The target is leucine-rich repeat protein 1 from Oryza sativa subsp. indica.

Target sequence: GANSEGDALSALRRSLRDPGGVLQSWDPTLVNPCTWFHVTCDRDNRVTRLDLGNLNLSGHLVPELGKLDHLQYLELYKNNIQGTIPSELGNLKNLISLDLYKNNISGTIPPTLGKLTSLVFLRLNGNRLTGPIPRELAGISSLKVVDVSSNDLCGTIPTSGPFEHIPLSNFEKNPRLEGPELQGLAVYDTNC

Starting minibinder sequence: NKEIEKLYEKLISLIENGEPKEAVEKVLDEAVAVVNKLKEEGADDADEAEDKLGKMLMLATEYVDELEAQ

Co-folded model of the target and the binder:
């Protein structure tokens, strides 16, 4: 269509199962998505919020979400979403909150999320994530809340940058995590 | 949780009074600390408090954006 953000959200809608009909207002014939329920735009009609938490959605996220470059809040928590986190979410330079917790998401946490220089909330807890906690996340100076508990992550817990202040409980229930960098030098996670 | 509820009301009051962003940011930092403590303690209301903190972040961001657009 003529609106790239509407096209990106339509791609998301096609990738989701929506038995509750909560996305039925997502009409691609409209000039932009700013009147769609669960979608919030700024004064220039750019998408800033996607509020899809606890709506009984399933299916997969899509790389097209990375095109929503004014997005500040991506809230998809407490659904039955599966598949992986698209690395293209790292393109969301204005993202403040990324909440994917309590879903069925698998695969790794993309290192590209380290590019989210405005990110304050990263909550990925209660999924099936594997692999390491990317060191690139320690460079996001704006982070205040990180929760990756209840996954299957491996390797060590970063201890630098914003991670200095994240409580250890937010890393619990990851059977293969080896804990904080015990020597502060555990750079190699060979079993991860 | 009474402590997070008090901070939420304080945030609303700061916004209604047009207070500077530094005051709003300070309340957010206090709320983060409260939620972290609840999670460390395994408190029954930790999940609800964490959800309320998310709403506080959203309100604060909208307010600060409005201040900077003036």

Nothing here is measured: all structures and effects on binding are computed predictions.

Problem: What do K39S and E40W, both in the binder's second helix, do to the starting design?

Solution: They are predicted to diminish binding and are dropped. Binder Lys39 forms a salt bridge with target Asp147 and a hydrogen bond with target Asn170, while binder Glu40 rests against target Pro167. Serine cannot supply that positive charge, but the mutant has no reliable modelled placement, so neither mutation can be singled out.

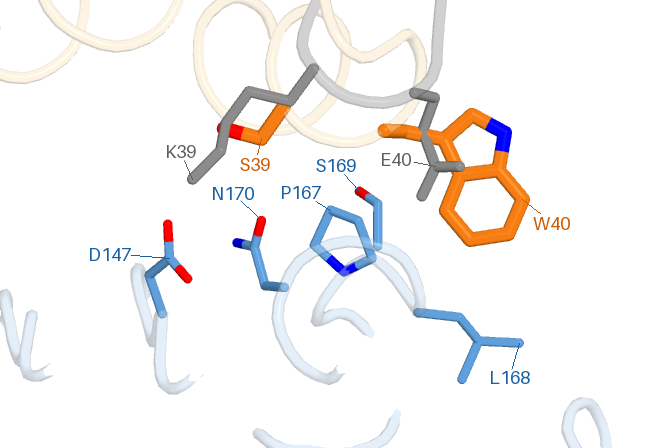
K39S and E40W, with old side chains gray, new ones orange, and target residues including Asp147, Pro167 and Asn170 blue. Here and below, any dashes link polar atoms that lie close in one sampled model; a bond that most other predictions lack is treated as absent in the text.

Problem: How does the binder fare with N36Y in helix 2 and T61L in helix 3?

Solution: It ranks far worse. Originally, binder Asn36 lies against target Pro167, and binder Thr61 hydrogen-bonds to target Tyr73. Tyrosine may crowd the first site, and leucine lacks a hydroxyl for the second, though the new complex is too uncertain to confirm either idea.

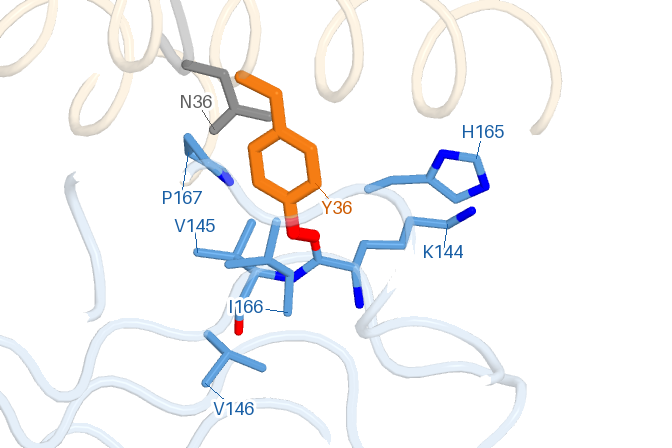
N36Y beside target Val145, His165 and Pro167.

Problem: What follows from K2E and I4A in helix 1, with D65E in helix 3?

Solution: Predicted binding is about the same, and the starting sequence remains the working design. Binder positions 2 and 4 make no lasting target contact, and either acid at 65 hydrogen-bonds to target Gln72.

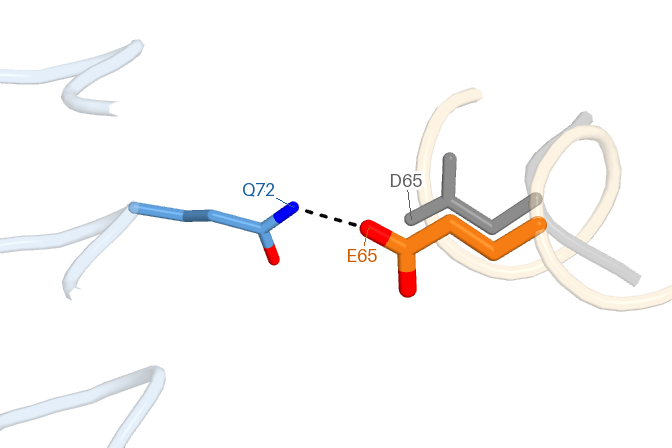
D65E next to target Gln72.

Problem: Do D51T and L67K, both in helix 3, change anything?

Solution: They are expected to hurt slightly and are left behind. Binder Asp51 pairs with target Lys78 and hydrogen-bonds to target Tyr101; neutral threonine does neither, which may explain the dip. Binder position 67 has no stable contact either way.

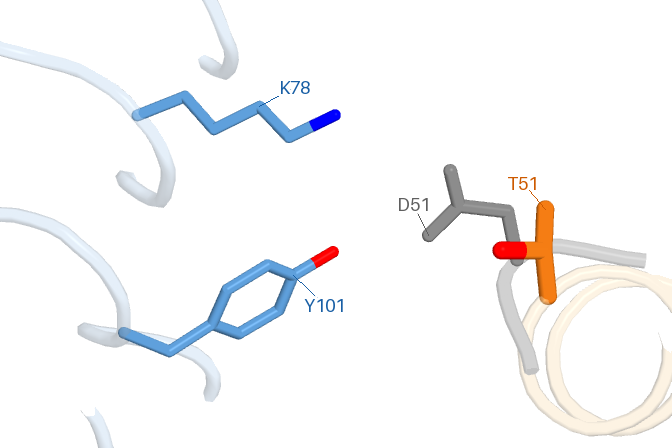
D51T near target Lys78 and Tyr101.

Problem: What if D65E returns, now with A60K in the same helix?

Solution: The pair is predicted to boost binding, and both join the working design. Binder Glu65 keeps the hydrogen bond to target Gln72, while Lys60, like the alanine it replaces, has no consistent partner. The contacts do not explain the gain.

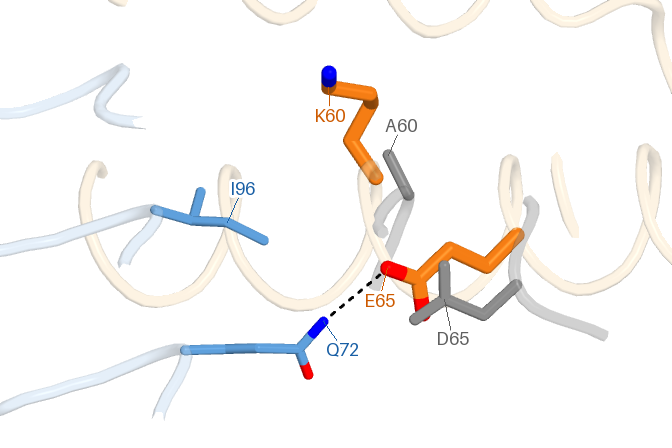
D65E and A60K with target Gln72 and Ile96.

Problem: What happens when E50Y puts an aromatic ring in place of a helix 3 acid?

Solution: The design is predicted to bind far more tightly, and E50Y is carried forward. Binder Glu50 contacts target Tyr101, Arg123 and Asn125, but sits near the like charge of Asp147. Tyrosine instead lies against target Phe121, Arg123 and Val145 and hydrogen-bonds to Asn170. Less repulsion and more buried surface probably both contribute.

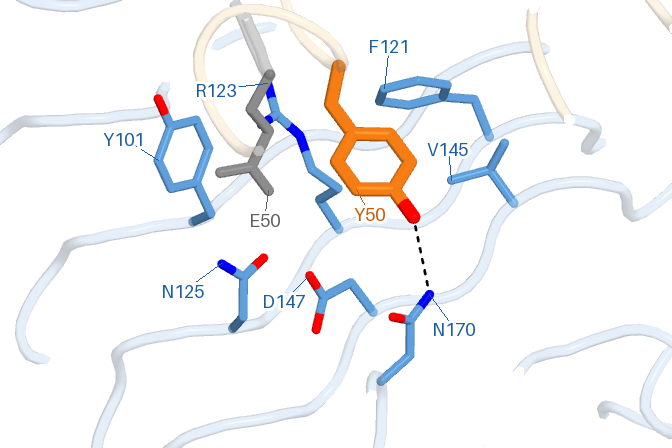
E50Y among target Phe121, Arg123, Val145, Asp147 and Asn170.

Problem: With binder Tyr50 in place, what comes of E19A in a loop and G54F in helix 3?

Solution: The design ranks about the same, so neither is kept. Binder position 19 has no lasting target contact. Binder Gly54 only grazes target Phe121, whereas phenylalanine covers target Tyr73, Glu75, Ser97 and Phe121. Contacts along binder helix 2 also rearrange, and the added packing brings no net gain.

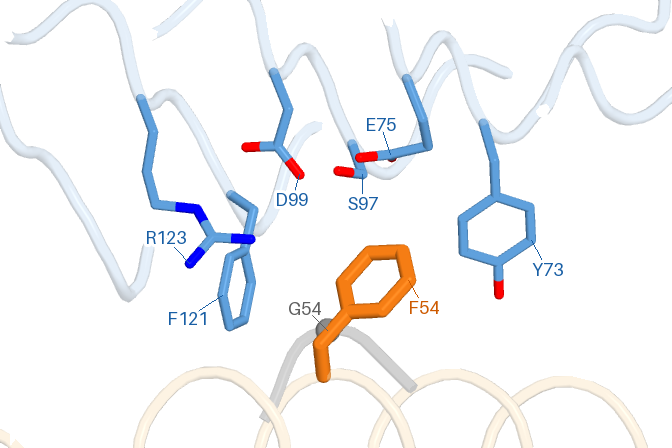
G54F facing target Tyr73, Glu75, Ser97 and Phe121.

Problem: And if G54F comes with the reversal Y50E, plus E9N in helix 1?

Solution: This combination ranks better, and all three enter the working design. Binder Phe54 covers the same patch as in the previous round. Binder Glu50 gives up tyrosine's packing but forms a salt bridge with target Arg123, though still near target Asp147. Perhaps two rings compete for space around target Phe121, whereas a ring and an acid complement each other. Binder position 9 makes no stable contact, but its contribution is not isolated.

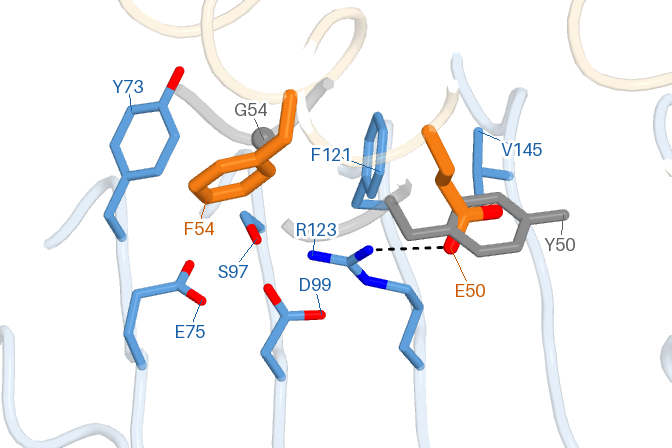
Y50E and G54F with target Tyr73, Phe121 and Arg123.

Problem: Does shortening a helix 3 side chain with L53V matter?

Solution: Predicted binding hardly changes, and leucine stays. Binder Leu53 presses on target Phe121, which valine scarcely reaches. With binder Phe54 and Leu57 also on that ring, the contact may be dispensable.

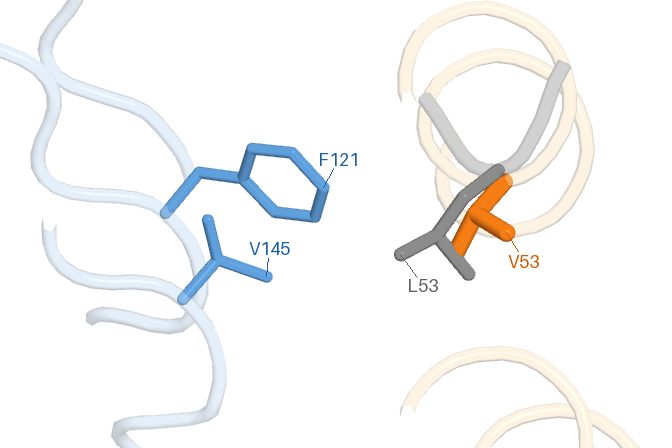
L53V near target Phe121 and Val145.

Problem: What does A69E do at the end of helix 3?

Solution: It ranks about level and is not adopted. Binder Ala69 just brushes target Arg43, while glutamate lies against it and forms a salt bridge. Such peripheral charge pairs may be worth little because water competes for both partners.

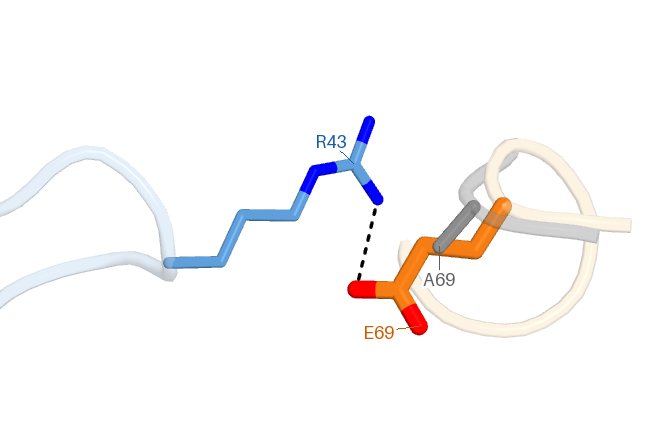
A69E beside target Arg43.

Problem: How do E25F in helix 2 and E50V and F54V in helix 3 play out together?

Solution: The design is predicted to bind far more weakly and is discarded. Binder Phe25 loses glutamate's salt bridge to target Lys144. Binder Val50 touches target Phe121 and Arg123 but cannot pair with the arginine's charge. Binder Val54 still reaches target Tyr73 and Phe121, but no longer Glu75 or Ser97. Any of these losses could contribute.

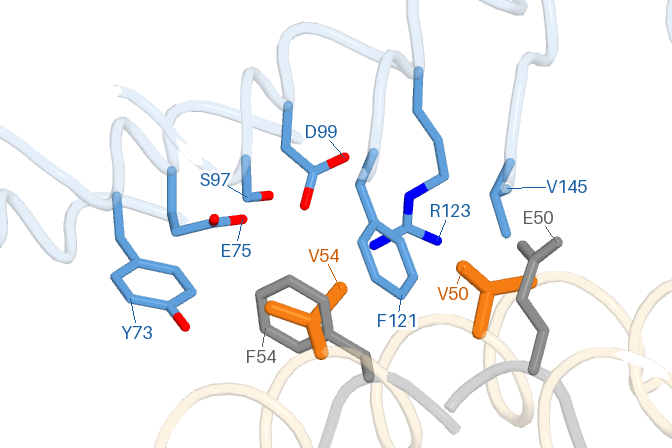
F54V and E50V against target Tyr73, Phe121 and Arg123.

Problem: What is the effect of K21E and N36Q in helix 2?

Solution: Predicted binding is essentially unchanged, and neither is retained. Binder position 21 has no regular target partner. Like asparagine, binder Gln36 hydrogen-bonds to the backbone of target His165 and touches Pro167. It adds packing against His165, while binder Lys39 loses its bridge to target Asp147, so the changes may cancel.

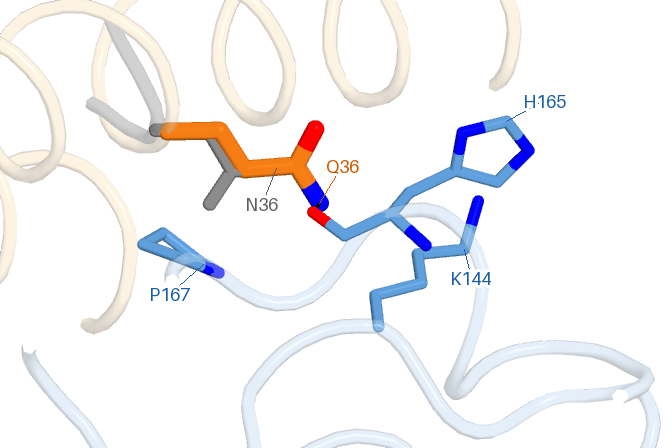
N36Q with target Lys144, His165 and Pro167.

Problem: What about E50D, which keeps the charge on a side chain one carbon shorter?

Solution: It ranks far worse, so glutamate stays. Binder Asp50 still pairs with target Arg123 and even avoids target Asp147. However, binder Phe54 loses contact with target Ser97, as does binder Lys39 with target Pro167. The shorter reach may pull the binder out of its best fit, though the contacts hardly explain so large a drop.

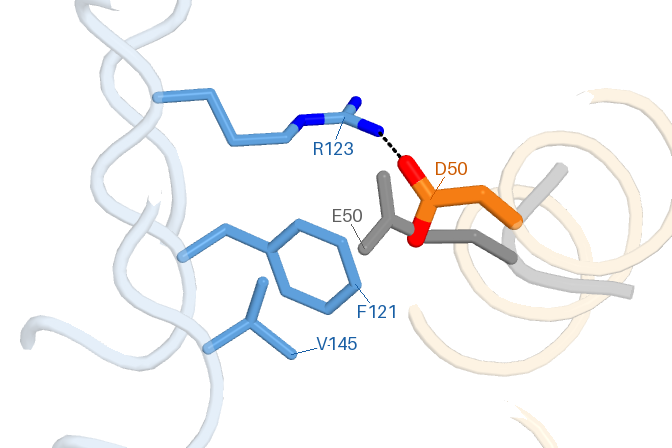
E50D near target Phe121, Arg123 and Val145.

Problem: Where do the loop mutation D44E and the reversal F54G leave the design?

Solution: They are expected to hurt and are not kept. Binder position 44 has no persistent contact with either acid. Glycine at 54 gives up the ring's broad packing and only skims target Phe121 and Arg123. The binder shifts, and its Asn36 leaves target His165 and Pro167. The missing ring is the likelier cause.

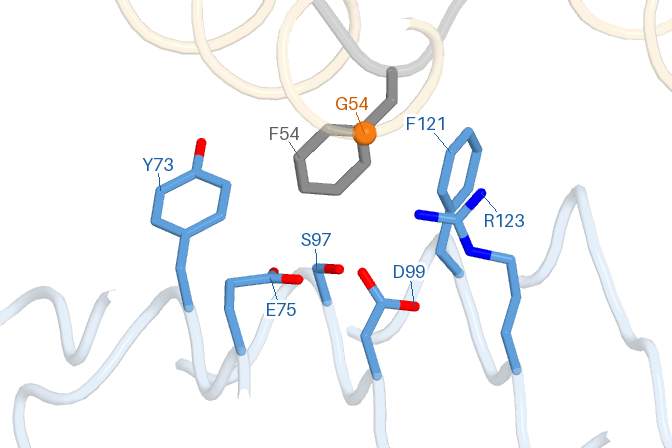
F54G opposite target Tyr73, Ser97, Phe121 and Arg123.

Problem: What results from E19A in a loop, V27A in helix 2 and E62D in helix 3?

Solution: The design ranks much as before, and the working design stands. Binder positions 19 and 27 do not engage the target consistently. Binder Asp62 gains a salt bridge to target Arg49 that glutamate lacks, another added charge pair without a clear predicted benefit.

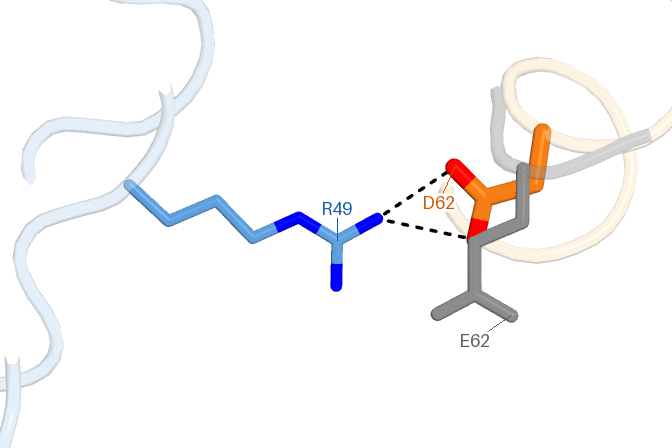
E62D beside target Arg49.

The best design overall comes from the eighth round. It carries E9N, G54F, A60K and D65E, ranks far better than the start, and has a confidently predicted interface.

Final sequence: NKEIEKLYNKLISLIENGEPKEAVEKVLDEAVAVVNKLKEEGADDADEAEDKLFKMLMLKTEYVEELEAQ

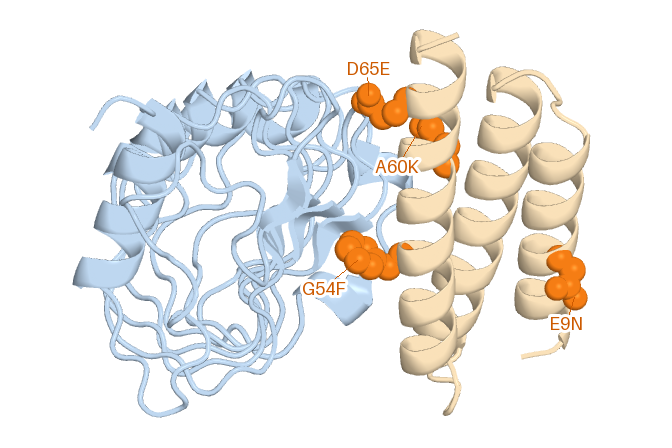
The final complex, with the target pale blue, the binder pale orange, and side chains that differ from the start as orange spheres.

For this target, the predictions favor a nonpolar face on binder helix 3: an aromatic ring at 54, with Leu53, Leu57 and Met58, spanning target Tyr73, Ile96, Val120 and Phe121. Valine is tolerated at 53. Beside binder Phe54, position 50 appears best served by glutamate reaching target Arg123; tyrosine is favored there when 54 is glycine. Further along, binder Thr61 offers a hydroxyl to target Tyr73, and an acid at 65 hydrogen-bonds to target Gln72.

On helix 2, the favored design has acids at 25 and 29 facing target Lys144, a small nonpolar side chain at 32, an amide at 36 for the backbone of target His165, and lysine at 39 near target Asp147.

The predictions argue against aspartate at binder position 50. Less directly, since these mutations come in combinations, they also disfavor shrinking Phe54, placing aromatic rings at 25, 36 or 40, and removing the charge at 39 or the hydroxyl at 61. Extra salt bridges to target Arg43 or Arg49 are expected to add little.